Side-chain changes in an antibody Fv modelled against a PadR regulator

The target was a transcription regulator PadR N-terminal domain-containing protein from Alphaproteobacteria: MRLLVLAMLAETPRHGYEIIKAIEERFGGSYSPSPGVIYPTLAWLDDMGYAVVEAESGARKRYRVTPEGEAFLTANRAAADDLLARGAHGEGGRRPDMPPPVLRAMENLKLAMRLRLRTGPLDETAAEAIASALDAAALAVERSR

The starting antibody Fv comprised heavy chain (HC) and light chain (LC) variable domains: VH: QVQLQESGPGLVKPSETLSLTCTVSGFSLTNHMLHWVRQAPGKGLEWLGVIFNDGTESYNTPFTSRLTISVDTSKNQFSLKLSSVTAADTAVYYCARENEIAFDHWGQGTLVTVSS VL: EIVLTQSPDFQSVTPKEKVTITCRASQSVFSNLHWYQQKPDQSPKLLIKHASTLESGIPSRFSGSGSGTDFTLTINSLEAEDAATYYCQQSKLFPYTFGQGTKLEIK

Predicted complex (target, then binder):
Amino acid sequence: MRLLVLAMLAETPRHGYEIIKAIEERFGGSYSPSPGVIYPTLAWLDDMGYAVVEAESGARKRYRVTPEGEAFLTANRAAADDLLARGAHGEGGRRPDMPPPVLRAMENLKLAMRLRLRTGPLDETAAEAIASALDAAALAVERSR
Amino acid sequence: QVQLQESGPGLVKPSETLSLTCTVSGFSLTNHMLHWVRQAPGKGLEWLGVIFNDGTESYNTPFTSRLTISVDTSKNQFSLKLSSVTAADTAVYYCARENEIAFDHWGQGTLVTVSS
Amino acid sequence: EIVLTQSPDFQSVTPKEKVTITCRASQSVFSNLHWYQQKPDQSPKLLIKHASTLESGIPSRFSGSGSGTDFTLTINSLEAEDAATYYCQQSKLFPYTFGQGTKLEIK
Repeated sequence: MRLLVLAMLAETPRHGYEIIKAIEERFGGSYSPSPGVIYPTLAWLDDMGYAVVEAESGARKRYRVTPEGEAFLTANRAAADDLLARGAHGEGGRRPDMPPPVLRAMENLKLAMRLRLRTGPLDETAAEAIASALDAAALAVERSR
Repeated sequence: QVQLQESGPGLVKPSETLSLTCTVSGFSLTNHMLHWVRQAPGKGLEWLGVIFNDGTESYNTPFTSRLTISVDTSKNQFSLKLSSVTAADTAVYYCARENEIAFDHWGQGTLVTVSS
Repeated sequence: EIVLTQSPDFQSVTPKEKVTITCRASQSVFSNLHWYQQKPDQSPKLLIKHASTLESGIPSRFSGSGSGTDFTLTINSLEAEDAATYYCQQSKLFPYTFGQGTKLEIK
């Protein structure tokens, strides 16, 4: 959350409620953080010197990233980009962004594991066999073209 | 040990200002949001408002002209002032801590009666 | 403002039975919905946070489900001590709001 909020402030100064809306939009309506998550996160960023309140008095406060915050974000850019990419793919949304054959196979694997574990504990030999099959599938996925 | 304790007058005259203080211990006000919630006798819970360290504030719509909430993190105190009170403001007043997304700790509550 | 409507307003129940209370939001709150128990002359007590997460120290007979606009609190085997008023509360947007409450009594 801290890194995600900082990345959004680096795009443009924002009020806390605007950050909530921005996260909600980035996650495709699958997630909306509570004010109880966002405002303590902003306080932490301010305490670390990564963000500051831009506007003074009267109206709602707007936060702006600092040079130290930009440096921290740059040092953690891969993690920040990964968080944004997961939001863009819509976790818990209408459906995963997978072709139907792959989705069906994933669900079949999940079912197979649930049923196997319900029939009894896995001994060392069974666990190794299952792990070996899963490792092989992971390799095949990486090599698919 | 997380503790919240409301204090203030039990009786307030109509048109005067109701003032309450919530004293907290066992946690830092810099890392948590504190809220005021009230409950009129025999009625449900009504959220009043919050203020955070950056001056961000939100008050429930009926109270925007009468309610002031303040925080003093150096004294671990969270305060409420409600001006121009009427009998409709008679209620038990709670302070509540929001831990991430829910009110996980509540004060014991203090009854305030508005009566001539 | 997000209105939360609970059903039923009141229910008289026999011990050991399953009890279901619903909360409907006027717009999506995602999973930013929480359940509280309040016994007479006591402060509210958090039961369920984030729609379905049981608060530490709360008996496992309590459970929560739902997302978006429709939420359910379930007590799987009612005990006499569960006689109380139950509230849902949303933390999606300010102003935070509560449902009107559901009072459970023991027959």

The site centred on a target loop, Gly29 to Ser34, and the helix that followed from Pro35. Broadly, the LC covered the loop and the HC lay along the helix. Numbering is sequential along each chain, and antibody residues are marked HC or LC. All structures and binding outcomes were predicted by computer, and none was measured. Each design was compared with the parent, meaning the best design up to that point.

Changing HC methionine 33 to phenylalanine weakened predicted binding. HC Met33 had rested against target Gly36, Tyr39 and Pro40, whereas the variant could not be placed reliably. A rigid ring may have fitted this helical surface less well than a flexible chain.

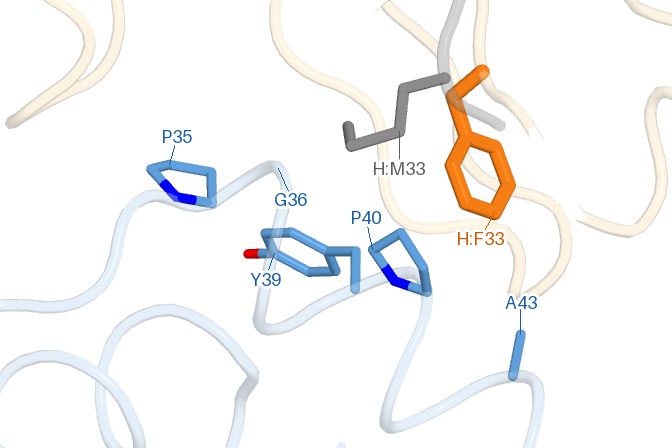
HC methionine 33 (gray) to phenylalanine (orange) is overlaid on the parent's pose, with target residues including Gly36, Tyr39 and Pro40 in blue. Throughout, dashed lines are the polar contacts of just the one model drawn; some don't hold up in repeat predictions, and the text doesn't count them.

HC threonine 56 to tyrosine was predicted to be damaging. The threonine had packed against target Tyr39. No dependable pose emerged with the larger residue, so crowding was only a possible explanation.

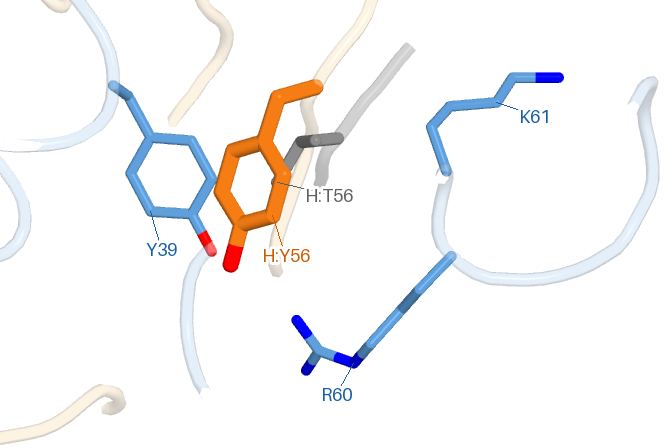
HC threonine 56 to tyrosine is overlaid on the parent's pose beside target Tyr39, Arg60 and Lys61.

A design combining LC phenylalanine 30 to leucine with LC phenylalanine 94 to histidine had weaker predicted binding. LC Phe30 had spread across target Glu24 and Gly29 to Ser32, while LC Phe94 met target Pro35. The new arrangement was uncertain, and lost packing at either position could have been responsible.

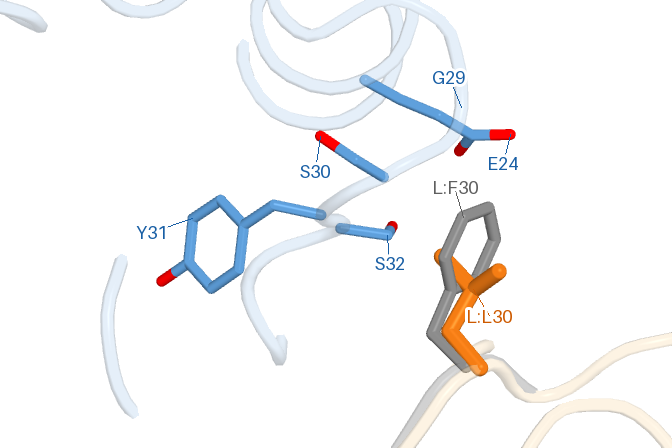
LC phenylalanine 30 to leucine is overlaid on the parent's pose near target Glu24 and Gly29 to Ser32.

HC aspartate 54 to glutamate was predicted to be tolerated. A hydrogen bond to target Tyr63 gave way to one from the antibody backbone to target Lys61, apparently an even exchange. The parent was retained.

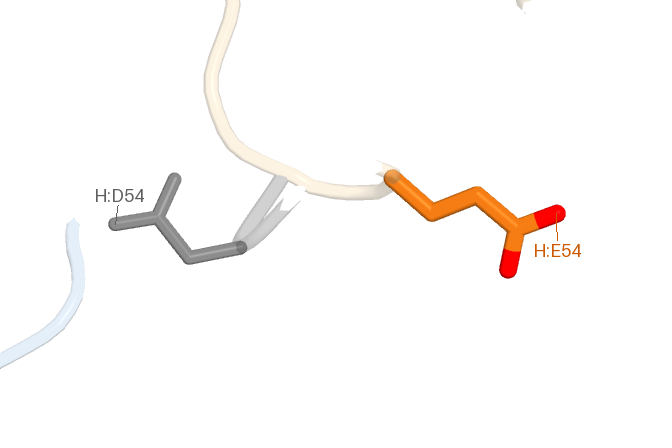
HC aspartate 54 to glutamate is shown with no target residue near enough to be drawn.

With HC asparagine 53 changed to arginine, predicted binding was stronger. The asparagine had made no consistent contact. The arginine formed a salt bridge with target Asp47, packed against target Ala43 and hydrogen-bonded to that alanine's backbone. Its length and positive charge probably brought the acidic part of the helix within reach. This design became the parent.

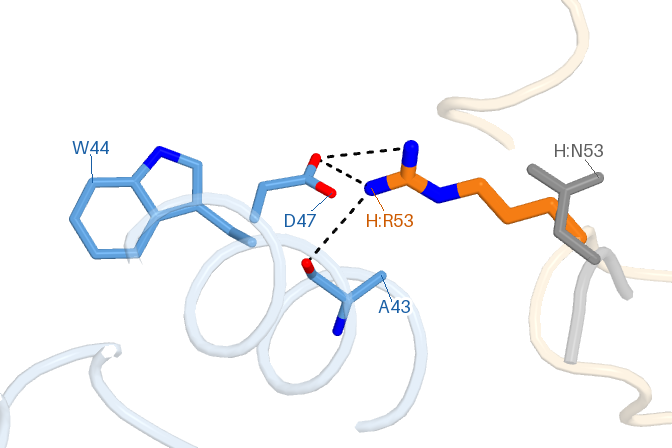
HC asparagine 53 to arginine is shown with target Ala43, Trp44 and Asp47.

LC serine 91 to glycine made predicted binding much weaker. The serine had hydrogen-bonded to target Ser34 through both backbone and side chain. Glycine lacks the hydroxyl and loosens a backbone, and either effect might explain why the variant found no settled position.

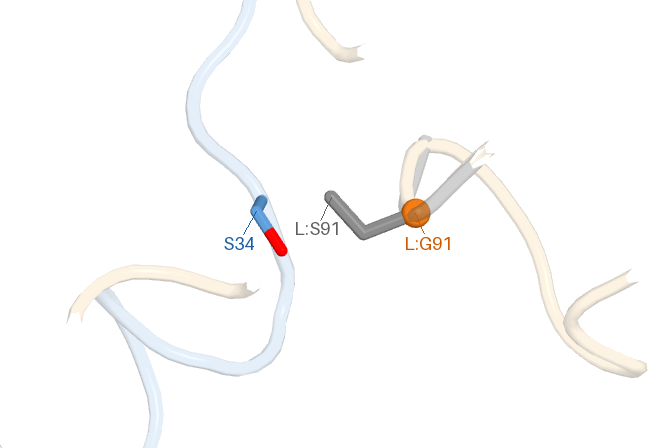
LC serine 91 to glycine is overlaid on the parent's pose next to target Ser34.

Together, HC arginine 53 to lysine and LC asparagine 32 to aspartate were predicted to be severely damaging. In the parent, HC Arg53 engaged target Ala43 and Asp47, and LC Asn32 hydrogen-bonded to the backbone of target Ser32. Lysine keeps the charge with less reach, while aspartate loses the amide's hydrogen-bond donor. The variant gave no reliable complex, and the two effects could not be separated.

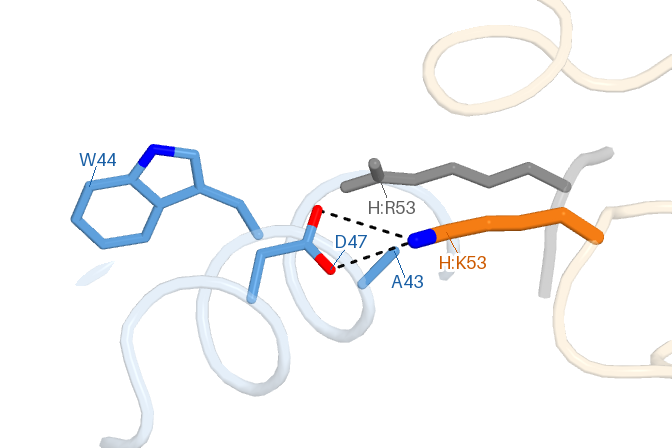
HC arginine 53 to lysine is shown with target Ala43, Trp44 and Asp47.

Predicted binding fell sharply on changing HC glutamate 100 to alanine. The glutamate had only grazed target Gly36 and Val37 in the parent, and the variant's placement was uncertain. Such light contact did not explain so large a loss.

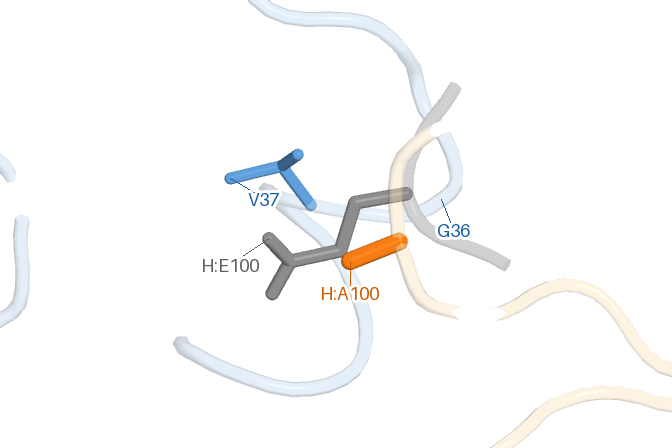
HC glutamate 100 to alanine is shown beside target Gly36 and Val37.

LC asparagine 32 to glutamate gave much weaker predicted binding. No trustworthy pose remained to compare with the asparagine's bond to the target Ser32 backbone. A longer, charged group may have been a poor substitute for the neutral amide.

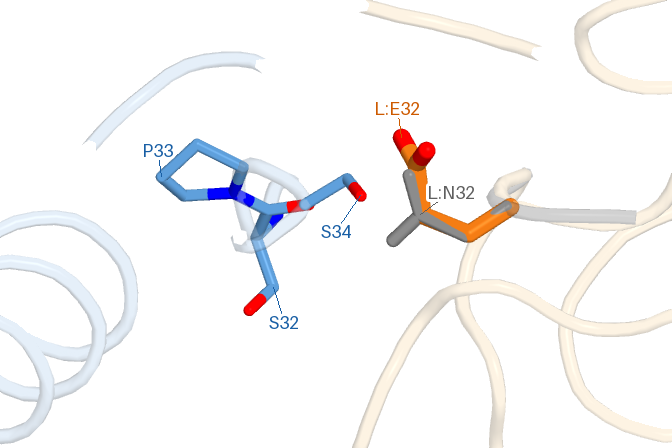
LC asparagine 32 to glutamate is overlaid on the parent's pose by target Ser32, Pro33 and Ser34.

LC asparagine 32 to lysine was also predicted to be highly damaging, again leaving the complex poorly defined. Since both charges fared badly, the position facing target Ser32 seemed to suit a compact, neutral side chain.

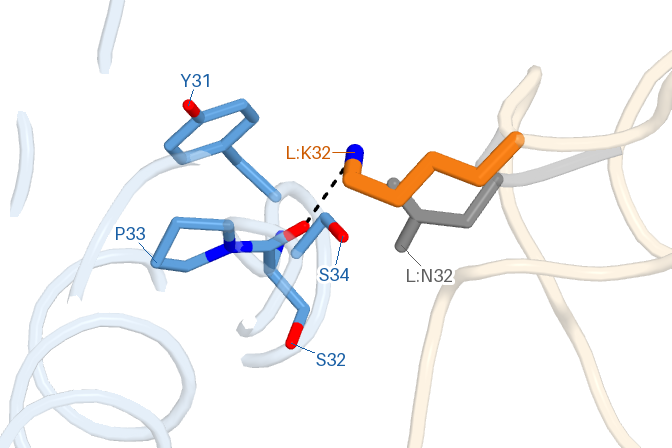
LC asparagine 32 to lysine is shown with target Tyr31 to Ser34.

Pairing HC glutamate 100 to histidine with LC serine 91 to glycine greatly weakened predicted binding. The former position had brushed target Gly36 and Val37, and the latter had bonded to target Ser34; their new contacts could not be assigned. The glycine alone had already caused a large loss, so the histidine's effect remained unknown.

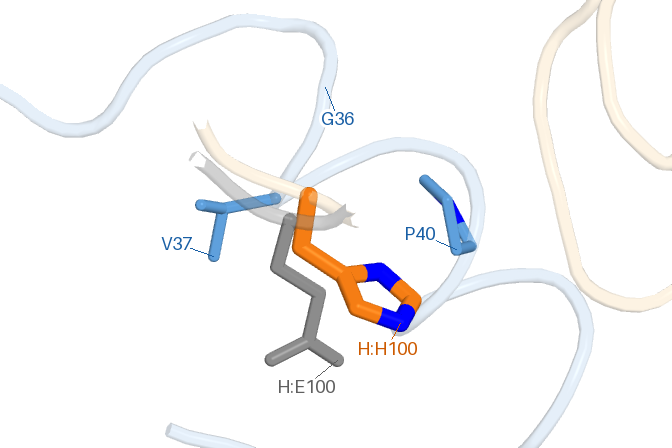
HC glutamate 100 to histidine is overlaid on the parent's pose near target Gly36, Val37 and Pro40.

The combination of HC serine 58 to phenylalanine and LC phenylalanine 94 to tryptophan was predicted to be advantageous. HC position 58 made no lasting contact before or after. LC Trp94 kept the packing against target Pro35 and extended it to target Tyr39. The broader ring was a plausible source of the gain, although neither change was tested alone. Both were carried forward.

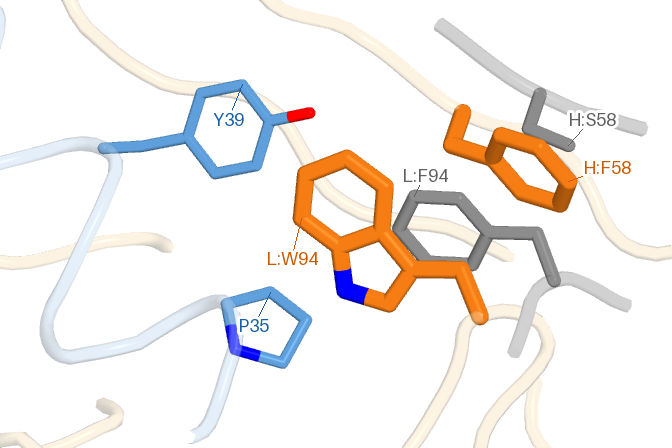
LC phenylalanine 94 to tryptophan and HC serine 58 to phenylalanine are shown with target Pro35 and Tyr39.

HC isoleucine 101 to leucine left predicted binding much weaker. The isoleucine had skimmed target Ser34 and Val37, whereas leucine packed against both and against target Gly36. Elsewhere, however, HC Phe52 left target Tyr39, HC Glu100 lost a backbone hydrogen bond with target Val37, and LC Asn32 lost its bond to target Ser32. Closer packing at one position appeared to disturb its neighbours.

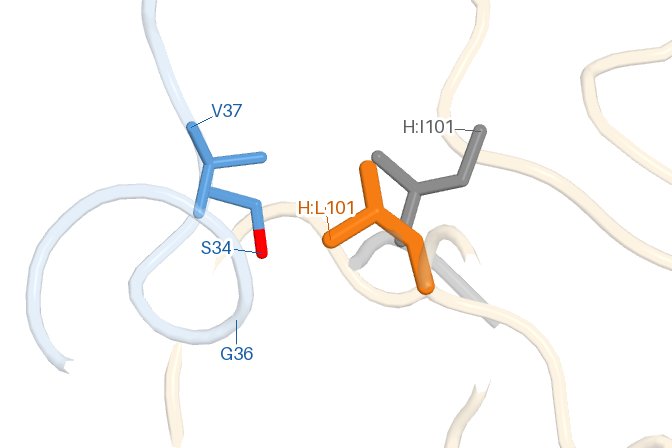
HC isoleucine 101 to leucine is shown with target Ser34, Gly36 and Val37.

HC isoleucine 101 to glycine strengthened predicted binding. The glycine made only glancing contact with target Ser34 and Gly36. Around it, HC Met33 gained packing against target Gly36, HC Asp54 gained a backbone bond to target Lys61, and HC Glu100 traded its backbone bond with target Val37 for packing. HC Phe52 lost contact with target Tyr39, and LC Ser91 lost its side-chain bond to target Ser34. Removing bulk may have let the surrounding residues settle better overall. This design became the parent.

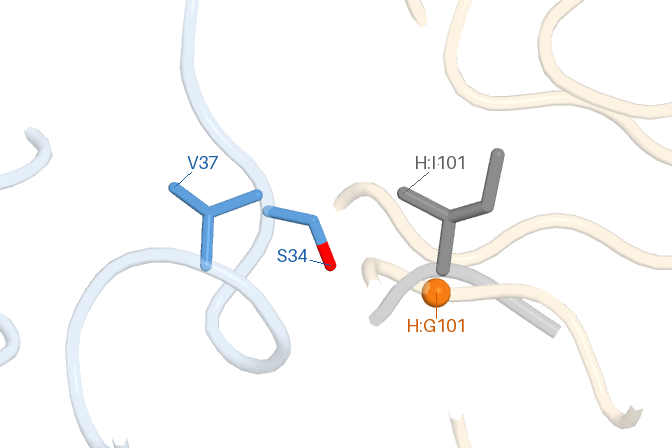
HC isoleucine 101 to glycine is shown with target Ser34 and Val37.

Changing LC tryptophan 94 back to phenylalanine along with LC tyrosine 96 to tryptophan left predicted binding about the same. LC position 94 kept target Pro35 but lost target Tyr39. LC Tyr96 had packed against target Pro35 and hydrogen-bonded to target Ser34 and the Gly36 backbone, all of which the tryptophan merely brushed. The pose shifted: HC Met33 left the helix, while HC Phe52 and Phe58 met target Tyr39 and HC Asp54 packed against target Lys61. These gains may have offset the losses, and the parent was kept.

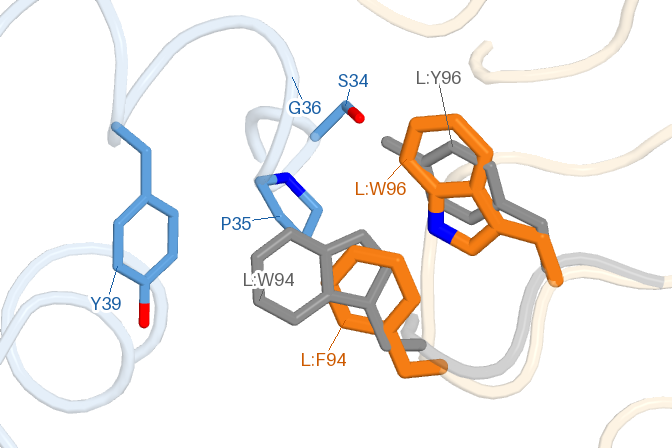
LC tyrosine 96 to tryptophan and LC tryptophan 94 to phenylalanine are shown with target Ser34, Pro35, Gly36 and Tyr39.

HC methionine 33 to leucine with LC asparagine 32 to tyrosine was predicted to be damaging. HC Leu33 kept target Tyr39 but lost target Gly36 and Pro40. LC Tyr32 preserved the bond to target Ser32 and added packing against target Pro33 and Ser34. Among other shifts, HC Arg53 regained target Ala43, while HC Asp54 lost its bond to target Lys61 and HC Glu100 its packing against target Val37. Poorer coverage of the helix's start may have outweighed the gains, but neither change could be singled out.

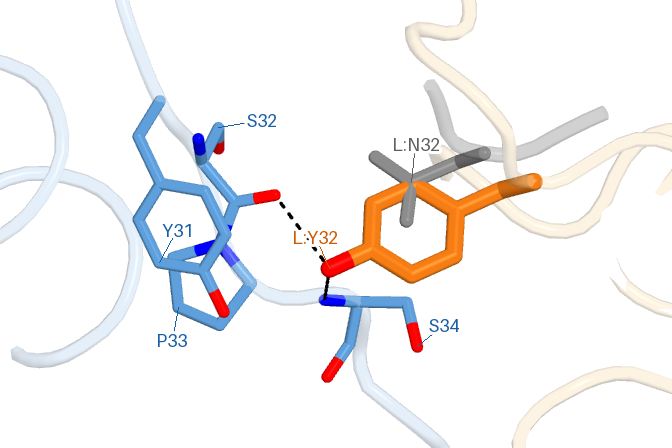
LC asparagine 32 to tyrosine is shown with target Tyr31 to Ser34.

The best design overall carried HC Arg53, HC Phe58, HC Gly101 and LC Trp94. Its predicted binding was much stronger than that of the starting Fv, with moderate confidence in the modelled interface.

Its sequence was: VH: QVQLQESGPGLVKPSETLSLTCTVSGFSLTNHMLHWVRQAPGKGLEWLGVIFRDGTEFYNTPFTSRLTISVDTSKNQFSLKLSSVTAADTAVYYCARENEGAFDHWGQGTLVTVSS VL: EIVLTQSPDFQSVTPKEKVTITCRASQSVFSNLHWYQQKPDQSPKLLIKHASTLESGIPSRFSGSGSGTDFTLTINSLEAEDAATYYCQQSKLWPYTFGQGTKLEIK

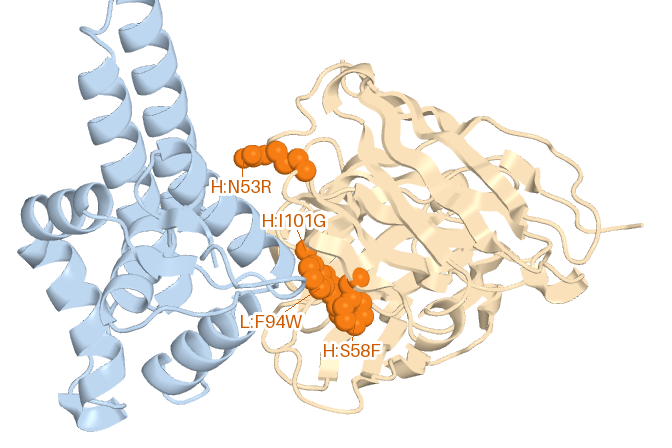
The whole final complex is shown with the target in pale blue, the antibody in pale orange and the side chains that differ from the start as orange spheres.

At the target loop, the predictions favoured aromatic packing alongside neutral hydrogen-bonding groups. LC Phe30 covered target Gly29 to Ser32, LC Asn32 met the target Ser32 backbone, and LC Ser91 and Tyr96 bonded to target Ser34. Nearby, LC Lys92, which was never varied, paired with target Glu24.

Along the helix, they favoured flexible HC Met33 over target Gly36, Tyr39 and Pro40, flanked by HC Phe52 and compact HC Thr56. They also favoured a long, positive HC Arg53 facing target Asp47, a large aromatic at LC 94 against target Pro35, and glycine at HC 101, with either acidic residue accepted at HC 54. They argued against phenylalanine at HC 33, tyrosine at HC 56, alanine in place of HC Glu100, leucine at HC 101, a charge at LC 32 and glycine at LC 91.